The surface that the nanobody covered was a patchwork of loops, strands and helices on a bacterial peptidase C1A papain C-terminal domain-containing protein. All structures and binding effects described here were computed, and none was measured.

Target sequence: MDQGEIGSCTANAAAGIVEYFQLRAAQKYIPVSRLFLYKATRNLLQWTGDTGAYLRTTMGSLRLFGTPPEKYWPYDPAHFDAEPSAFCYSFAEQFQALQYYRLDTPNRPAEELLHDIKAHVHSGLPPMFGFTVYASIYQAQNGQIPFPAPRENVVGGHAVVVVGYDDSRVVTNPIDDSTTTGAFTVRNSWGTSWGDSGYGYLPYQYVLDSLAEDFWILVDAEYLETGVFDA

Starting nanobody: QVQLVESGGGLVQPGGSLRLSCAASGISFGRNIMGWYRQAPGKQRELVARSESKRRIDYADSVKGRFTISRDNDKSTVYLQMNSLKPEDTAVYYCNIIRINFTRWGGNQSWGQGTQVTVSS

Backbone model:
Amino acid sequence: MDQGEIGSCTANAAAGIVEYFQLRAAQKYIPVSRLFLYKATRNLLQWTGDTGAYLRTTMGSLRLFGTPPEKYWPYDPAHFDAEPSAFCYSFAEQFQALQYYRLDTPNRPAEELLHDIKAHVHSGLPPMFGFTVYASIYQAQNGQIPFPAPRENVVGGHAVVVVGYDDSRVVTNPIDDSTTTGAFTVRNSWGTSWGDSGYGYLPYQYVLDSLAEDFWILVDAEYLETGVFDA
Amino acid sequence: QVQLVESGGGLVQPGGSLRLSCAASGISFGRNIMGWYRQAPGKQRELVARSESKRRIDYADSVKGRFTISRDNDKSTVYLQMNSLKPEDTAVYYCNIIRINFTRWGGNQSWGQGTQVTVSS
């Protein structure tokens, strides 16, 4: 999954979750329109241009409108702001989410949040979330996203999906040789040439220090049909 | 349009204290990383303190234990309490806000005009 030159990381993350449920339930992969989702979300925000979008509003757009198969509204960054057709909106209704909820409430202890994220991933409910991006990401090797060194420059924010975790993974920051142990496996949207075939490793310490936040779970009809609740 | 107004600077004797304030207006809320930088004559602007999250505050080594950053979200204000001031703390102090909404690489930064702090006997 490659978002290209537009700031659609929230739409790419959300589409990834929808496609994950399709594969688990039906064993049939139908890519959903990331560009539709990105535009519909910005319409709810009353934003125009390549502004990005909030994670919460992206979930709200999936609940309210859904998103059509990508072949009906292809991912063409040059047309990122074009209004989808009435057909696309009508078709999108077949792919509406059932519900969504947030994991990180304002007063929740970070250790409890970390444990709950792992439990959701283990149960087949991959969360999407945002994190602060620091300059050391430009020096990341094999998808190992460093925990920031003291006074490291902030370069922005980004949204990705947790697809796994490894309590023993060591990530080193090449700026100060500091290390962390334990990392999430995250699916990125910068193409398969980035990181570890498009995947990254984000230290748990991002959660513990509240540098990763806005963790959202999508509940889809396909998840309920996987039999996870019956096991 | 974001506007940042610093106040609280001035002349103080070594060992004294000052409290800097930065009032922000025109902010659309998302995640805000708020901080203080300083620039002494002939030197590059340097980070003094930055509140990166509710759980991570980053201080320059030269100010640890003497300076404390805090924030009042209701008043959209960030503070820098400066104790045990030294002549080498003399600089123009700038407020900085980085707005992040997890949507696009790159954040929107805003800077104040600066407030002078002079530590002299």

Residues are numbered sequentially along each chain, without an antibody numbering scheme. Each round made several swaps in the parent, the best nanobody up to that point.

## Round 1

Arg50 to Glu and Arg56 to Met in CDR2, with Arg104 to His in CDR3, sharply lowered predicted affinity. Arg50 had hydrogen-bonded to the backbone of target Glu152, and Arg56 to that of Pro148 and Ala149, while Arg104 only grazed the surface. Neither Glu nor Met can replace arginine as a donor, which may explain why no reliable pose emerged.

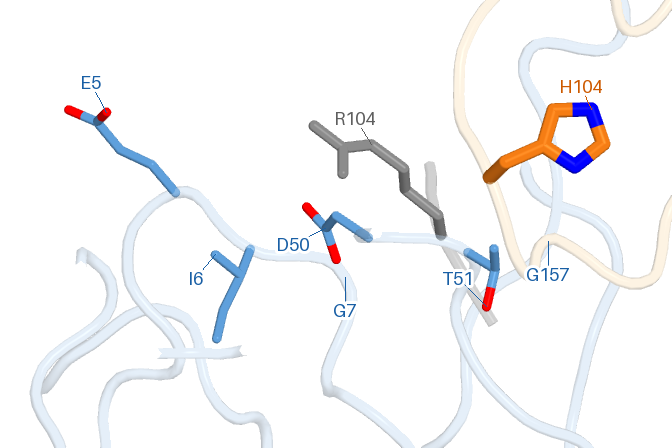
Arg104 to His on the parent's pose near target Asp50 and Gly157, with the old side chain gray, the new one orange and the target blue. Here and below, any dashes link polar atoms that lie close in one sampled model; the description keeps to bonds found in a majority of the models.

## Round 2

With Arg56 to Val and Phe102 to Asn, the nanobody underperformed badly in silico. Arg56 had also rested against target Phe147 and Leu211, and Phe102 in CDR3 against Leu55, Gly130, Gly157 and His158. Both replacements were smaller, and the binding mode became uncertain.

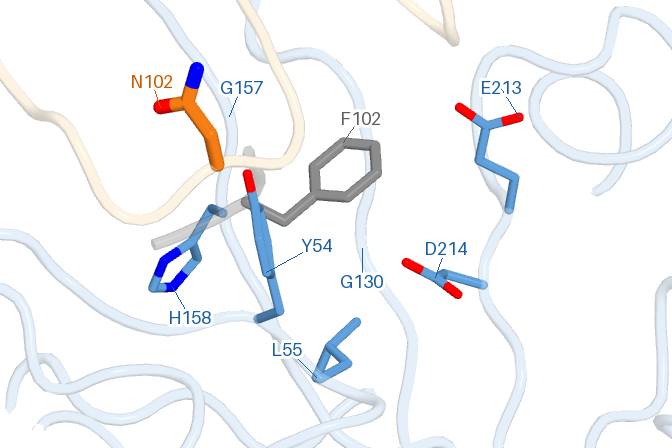
Phe102 to Asn on the parent's pose, by target Leu55, Gly130 and His158.

## Round 3

Predicted affinity fell steeply after Glu52 to Asp and Arg56 to Ser, both in CDR2. Glu52 had hydrogen-bonded to target Tyr134. The variant could not be placed with confidence, plausibly because serine was too short to reach Arg56's partners.

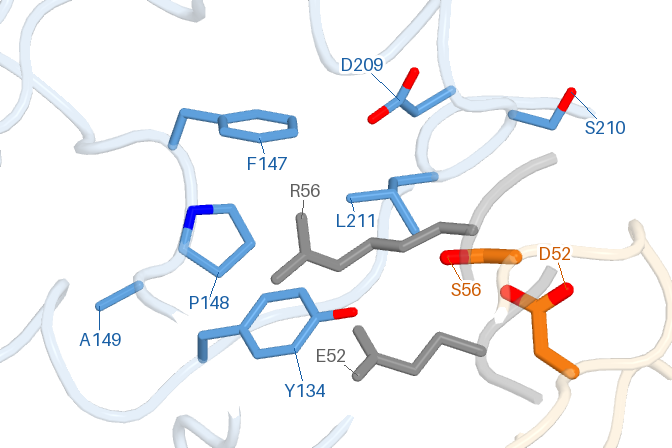
Arg56 to Ser and Glu52 to Asp on the parent's pose, near target Tyr134, Phe147 and Leu211.

## Round 4

Ile33 to Tyr in CDR1, plus Ile100 to Ser and Thr103 to Val in CDR3, gave lower predicted affinity. The pose shifted. Tyr33 added a hydrogen bond to target Thr132, and Val103 met Val133, His158 and Trp190, whereas Thr103 had lain against Gly52. However, Ser100 lost the isoleucine's packing on Gly156, and contacts with target Ala110, Gly130 and Pro150 disappeared. The losses apparently outweighed the gains.

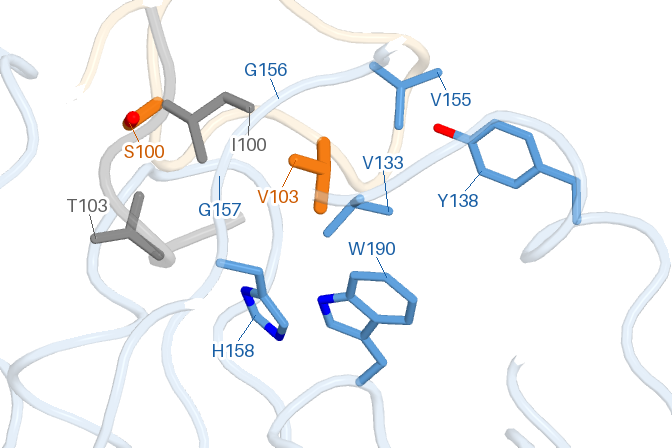
Thr103 to Val and Ile100 to Ser in the new pose, near target Val133, Gly156 and Trp190.

## Round 5

Swapping Ser53 to Thr in CDR2 and Trp105 to Thr in CDR3 made predicted affinity much lower. Thr53 kept serine's contacts with target Asp209 and Ser210, although nearby Arg55 lost its own. Trp105 had spread across target Val133, Ile137, Val155 and Trp190, but threonine merely brushed Val155. Uncovering that hydrophobic patch was probably the larger cost.

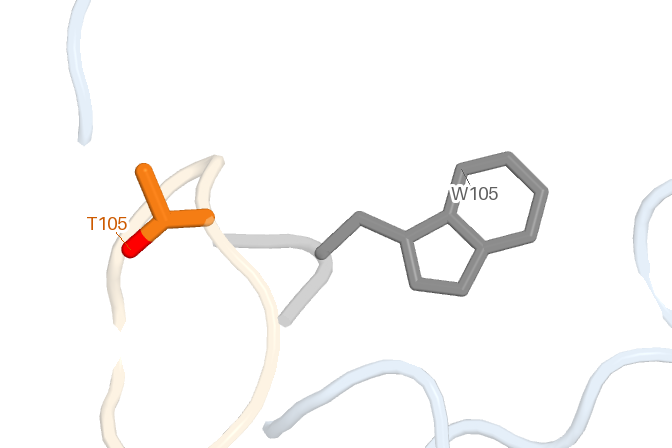
Trp105 to Thr in the new pose, with no target residue close enough to draw.

## Round 6

Asp58 to Pro in CDR2 and Phe102 to Tyr left predicted affinity about level. Tyr102 kept the ring's contacts, added target Thr10 and Ala159, and hydrogen-bonded to Asp214. Pro58 gave up a hydrogen bond to the backbone of target Arg151 and contact with Pro150. These effects may have cancelled, and the parent stayed.

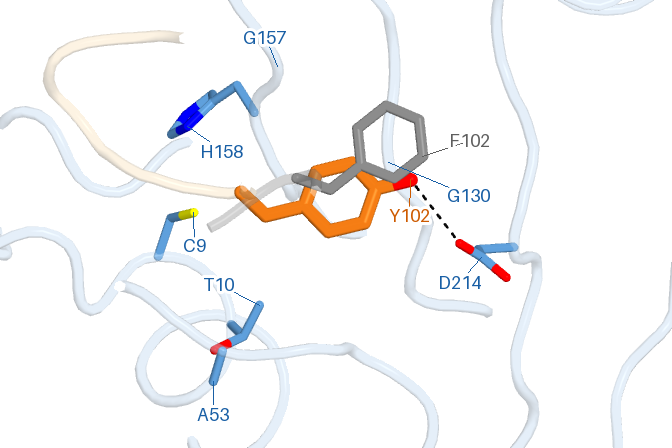
Phe102 to Tyr among target Thr10, His158 and Asp214.

## Round 7

The variant with Tyr59 to Arg in CDR2 and Ile98 to Met in CDR3 matched the parent in silico and was not kept. Position 59 bonded to target Arg151 through its backbone, which arginine could do too. Methionine, also hydrophobic, took over isoleucine's contact with target Val154.

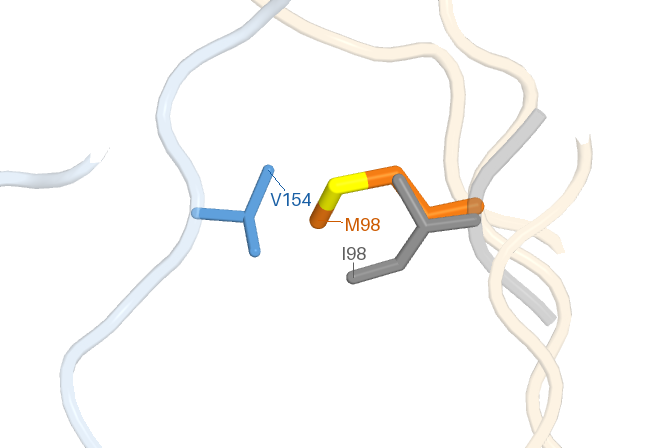
Ile98 to Met beside target Val154.

## Round 8

Arg50 to Gln, Asn101 to Pro and Arg104 to Met brought a large fall in predicted affinity. No dependable pose remained. The two CDR3 residues had made only glancing contacts, so losing Arg50's bond to target Glu152 was one suspect. Proline might also have distorted the loop.

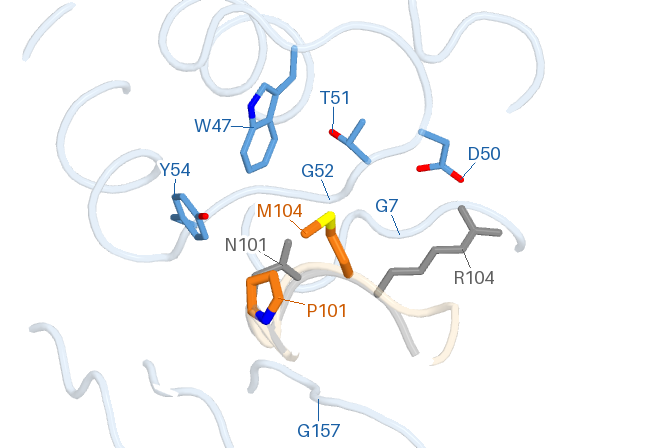
Arg104 to Met and Asn101 to Pro on the parent's pose, near target Asp50, Thr51 and Tyr54.

## Round 9

Predicted affinity was far lower with Lys54 to Met, Arg56 to Pro and Phe102 to Tyr. The complex was no longer modelled reliably. Since Tyr102 had been tolerated in round 6, suspicion fell on the CDR2 swaps, which removed Lys54's hydrogen bond to the backbone of target Pro106 and Arg56's to Pro148 and Ala149.

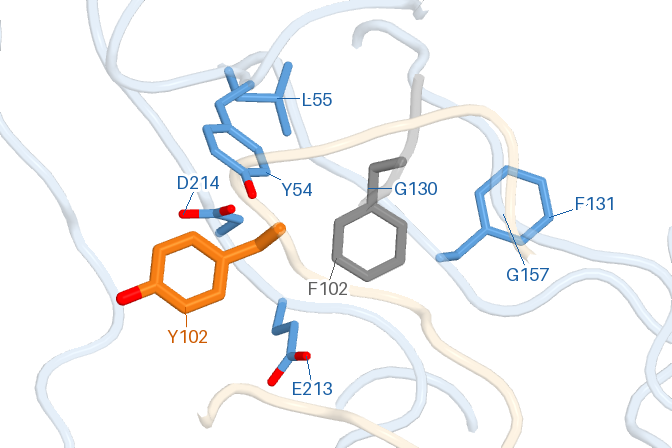
Phe102 to Tyr on the parent's pose, near target Leu55, Gly130 and Asp214.

## Round 10

Arg31 to Leu in CDR1, Arg56 to Tyr and Phe102 to Val together underperformed by a wide margin in silico. Arg31 had formed a salt bridge with target Glu213 and hydrogen bonds to Thr132, Ser210 and Leu211, which leucine's side chain cannot make. The pose again became uncertain, suggesting that bulk alone could not stand in for Arg56.

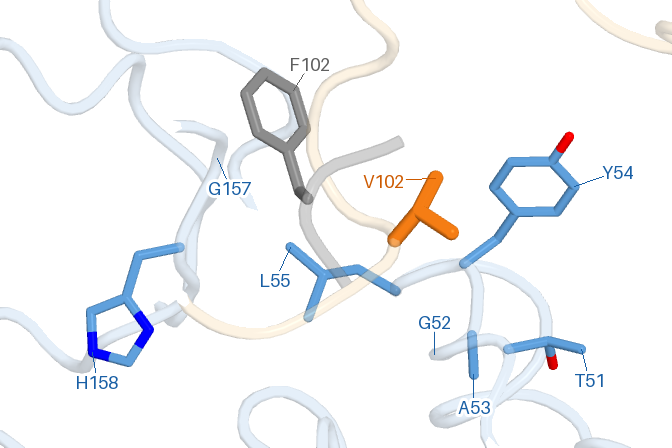
Phe102 to Val near target Tyr54, Leu55 and His158.

## Round 11

After Ile33 to Gly, Phe102 to Gln and Gly106 to Asp, predicted affinity fell heavily. Gly33 had no side chain to lay on target Val154, and Asp106 lost the backbone hydrogen bond that glycine had made with Val155. Gln102 left the Leu55 pocket for target Trp47. Losing hold of adjacent target valines probably loosened the interface.

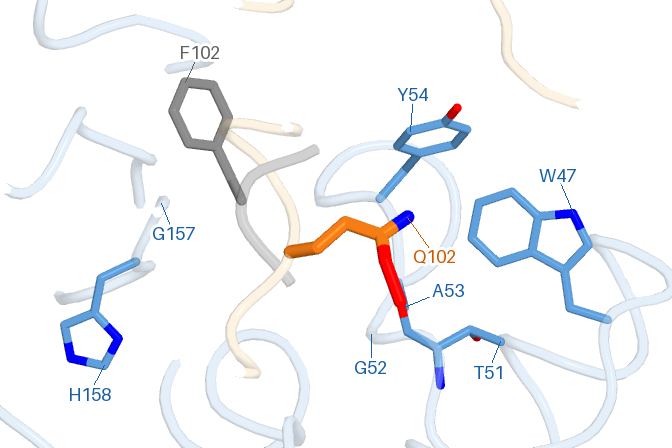
Gln replacing Phe102, near target Trp47, Tyr54 and His158.

## Round 12

Predicted affinity rose with Glu52 to Asn and Phe102 to Thr, and this variant became the parent. Asn52 kept the hydrogen bond to target Tyr134 without carrying a charge. Thr102 left the Leu55 pocket and settled against target Trp47, Gly52 and Tyr54. The contacts did not clearly explain the gain, and neither swap was tested alone.

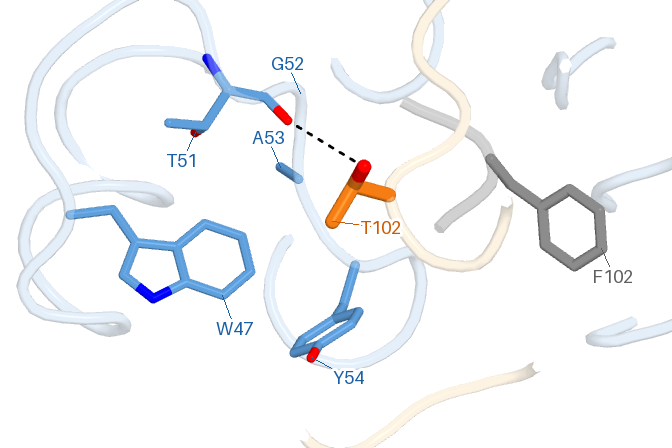
Phe102 to Thr in the new pose, beside target Trp47, Gly52 and Tyr54.

## Round 13

Against the new parent, Arg31 to Leu, Ser53 to Asn and Arg104 to His underperformed severely in silico. In that parent, Arg104 formed a salt bridge with target Asp50, as Arg31 did with Glu213, and Ser53 bonded to the backbone of Asp209. Disturbing these polar contacts together may be why no convincing pose was found.

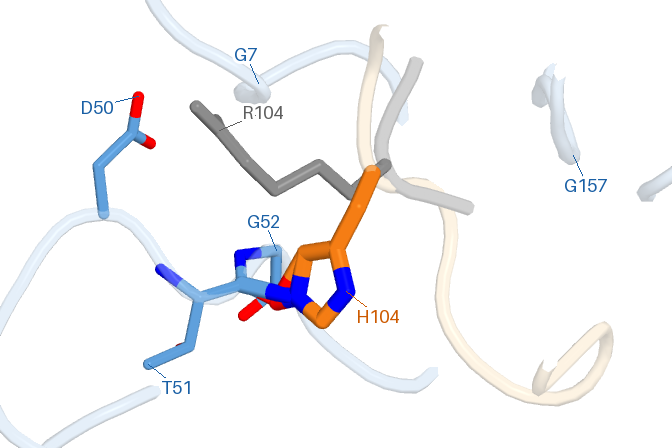
Arg104 to His near target Asp50, Thr51 and Gly157.

## Round 14

Ser28 to Thr in CDR1, Ile98 to Leu and Trp105 to Tyr lowered predicted affinity. Thr28 gained a hydrogen bond to target Tyr54, and Leu98 still touched Val154. Tyr105 kept Trp190 but traded Val133 and Val155 for Tyr138, while binder Gly107 lost its backbone bond to Val155. The polar hydroxyl may have drawn the ring off the hydrophobic patch.

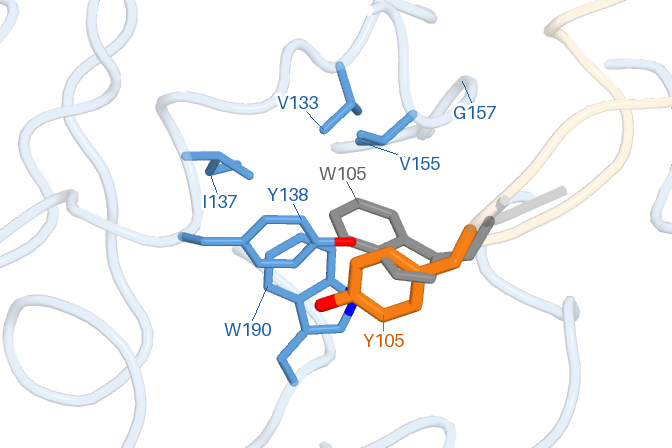
Trp105 to Tyr among target Val133, Tyr138, Val155 and Trp190.

## Round 15

Predicted affinity hardly moved with Phe29 to Leu in CDR1 and Tyr59 to Leu, so the parent remained. Leu59 preserved the backbone bond to target Arg151, again suggesting that this side chain mattered little. Backbone bonds from position 29 to target Tyr54 and from Gly106 and Gly107 to Val155 vanished, and the contacts did not reveal why that cost so little.

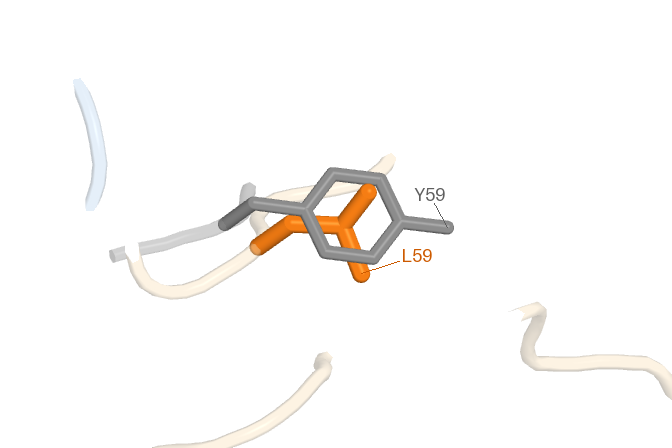
Tyr59 to Leu, with no target residue within drawing range.

## Round 16

Combining Arg31 to Ser, Thr103 to Leu and Trp105 to Phe outperformed the parent in silico, and all were carried forward. Thr103 had scarcely reached the target, but Leu103 lay against Thr10, Leu55, Gly130, Gly157 and His158, refilling the pocket that Phe102 had once occupied. Phe105 retained target Val133, Val155 and Trp190, and Arg104 gained a backbone bond to Gly157. Ser31 surrendered the Glu213 salt bridge, which was evidently dispensable here. Filling the pocket was the likeliest source of the gain, though it was not isolated.

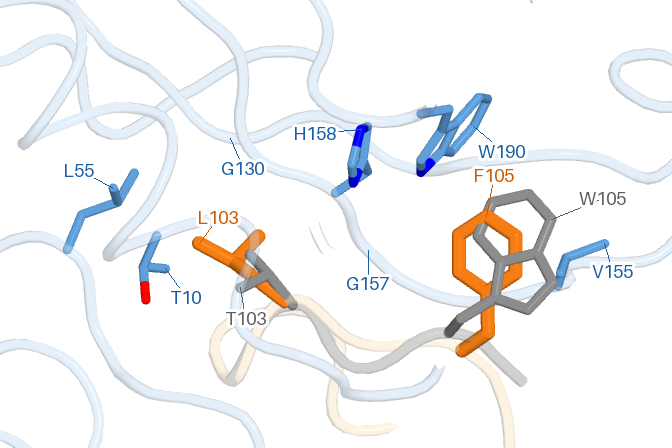
Thr103 to Leu and Trp105 to Phe, near target Leu55, His158, Val155 and Trp190.

## Round 17

Ser53 to Asn, Arg55 to Met and Asp58 to Ser, all in CDR2, sent predicted affinity far lower. Ser53 and Arg55 had lain against target Asp209 and Ser210, and Asp58 had bonded to the backbone of Arg151. With both ends of this polar stretch altered, the pose was unresolved and no single swap could be blamed.

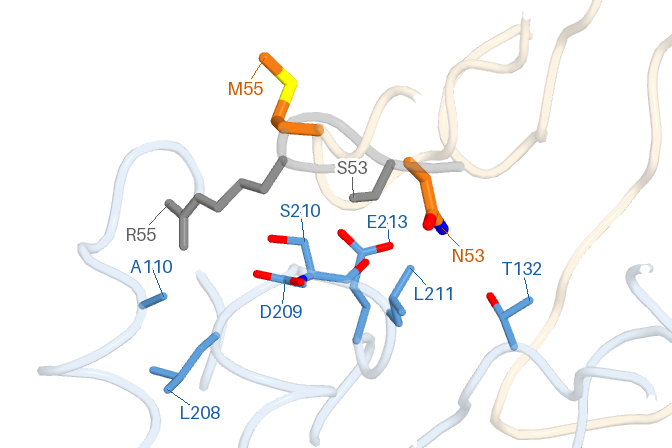
Arg55 to Met and Ser53 to Asn on the parent's pose, near target Ala110, Asp209 and Ser210.

## The resulting design

The round 16 nanobody was the best overall, with a confidently modelled interface and far higher predicted affinity than the start. It carried Arg31 to Ser, Glu52 to Asn, Phe102 to Thr, Thr103 to Leu and Trp105 to Phe.

Final nanobody: QVQLVESGGGLVQPGGSLRLSCAASGISFGSNIMGWYRQAPGKQRELVARSNSKRRIDYADSVKGRFTISRDNDKSTVYLQMNSLKPEDTAVYYCNIIRINTLRFGGNQSWGQGTQVTVSS

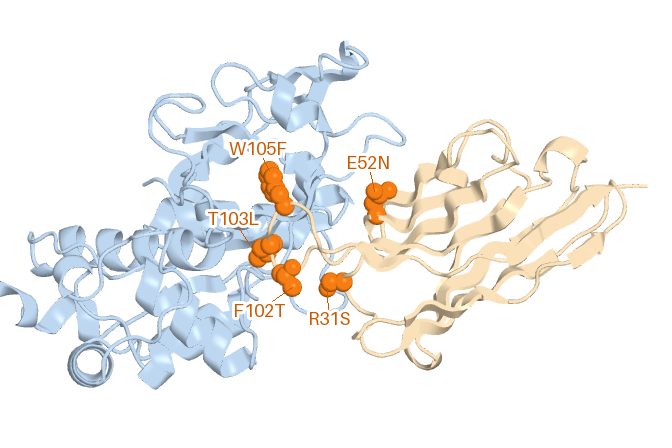
The whole final complex, with the target pale blue, the binder pale orange and the changed side chains as orange spheres.

## What this target wants

The predictions favored hydrophobic side chains from CDR3: Leu103 in the pocket by target Leu55 and His158, and Phe or Trp at 105 across Val133, Val155 and Trp190. They went best with Thr102 against target Trp47 and Tyr54, Arg104 by Asp50, Gly106 bonded to Val155, and Ile33 and Ile98 on Val154.

From CDR2, the predictions favored polar side chains able to bond to exposed target backbone: Arg50 to Glu152, Ser53 to Asp209, and Arg56 to Pro148 and Ala149, with Asn52 reaching the side chain of Tyr134. Position 59 was permissive.

They argued against replacing Arg56 above all, and also Arg50 or Arg104, since every such variant lost its reliable pose. Small or hydroxyl-bearing residues at 105 and larger ones at 53 fared poorly too. Because swaps always came in groups, each of these preferences remained an inference.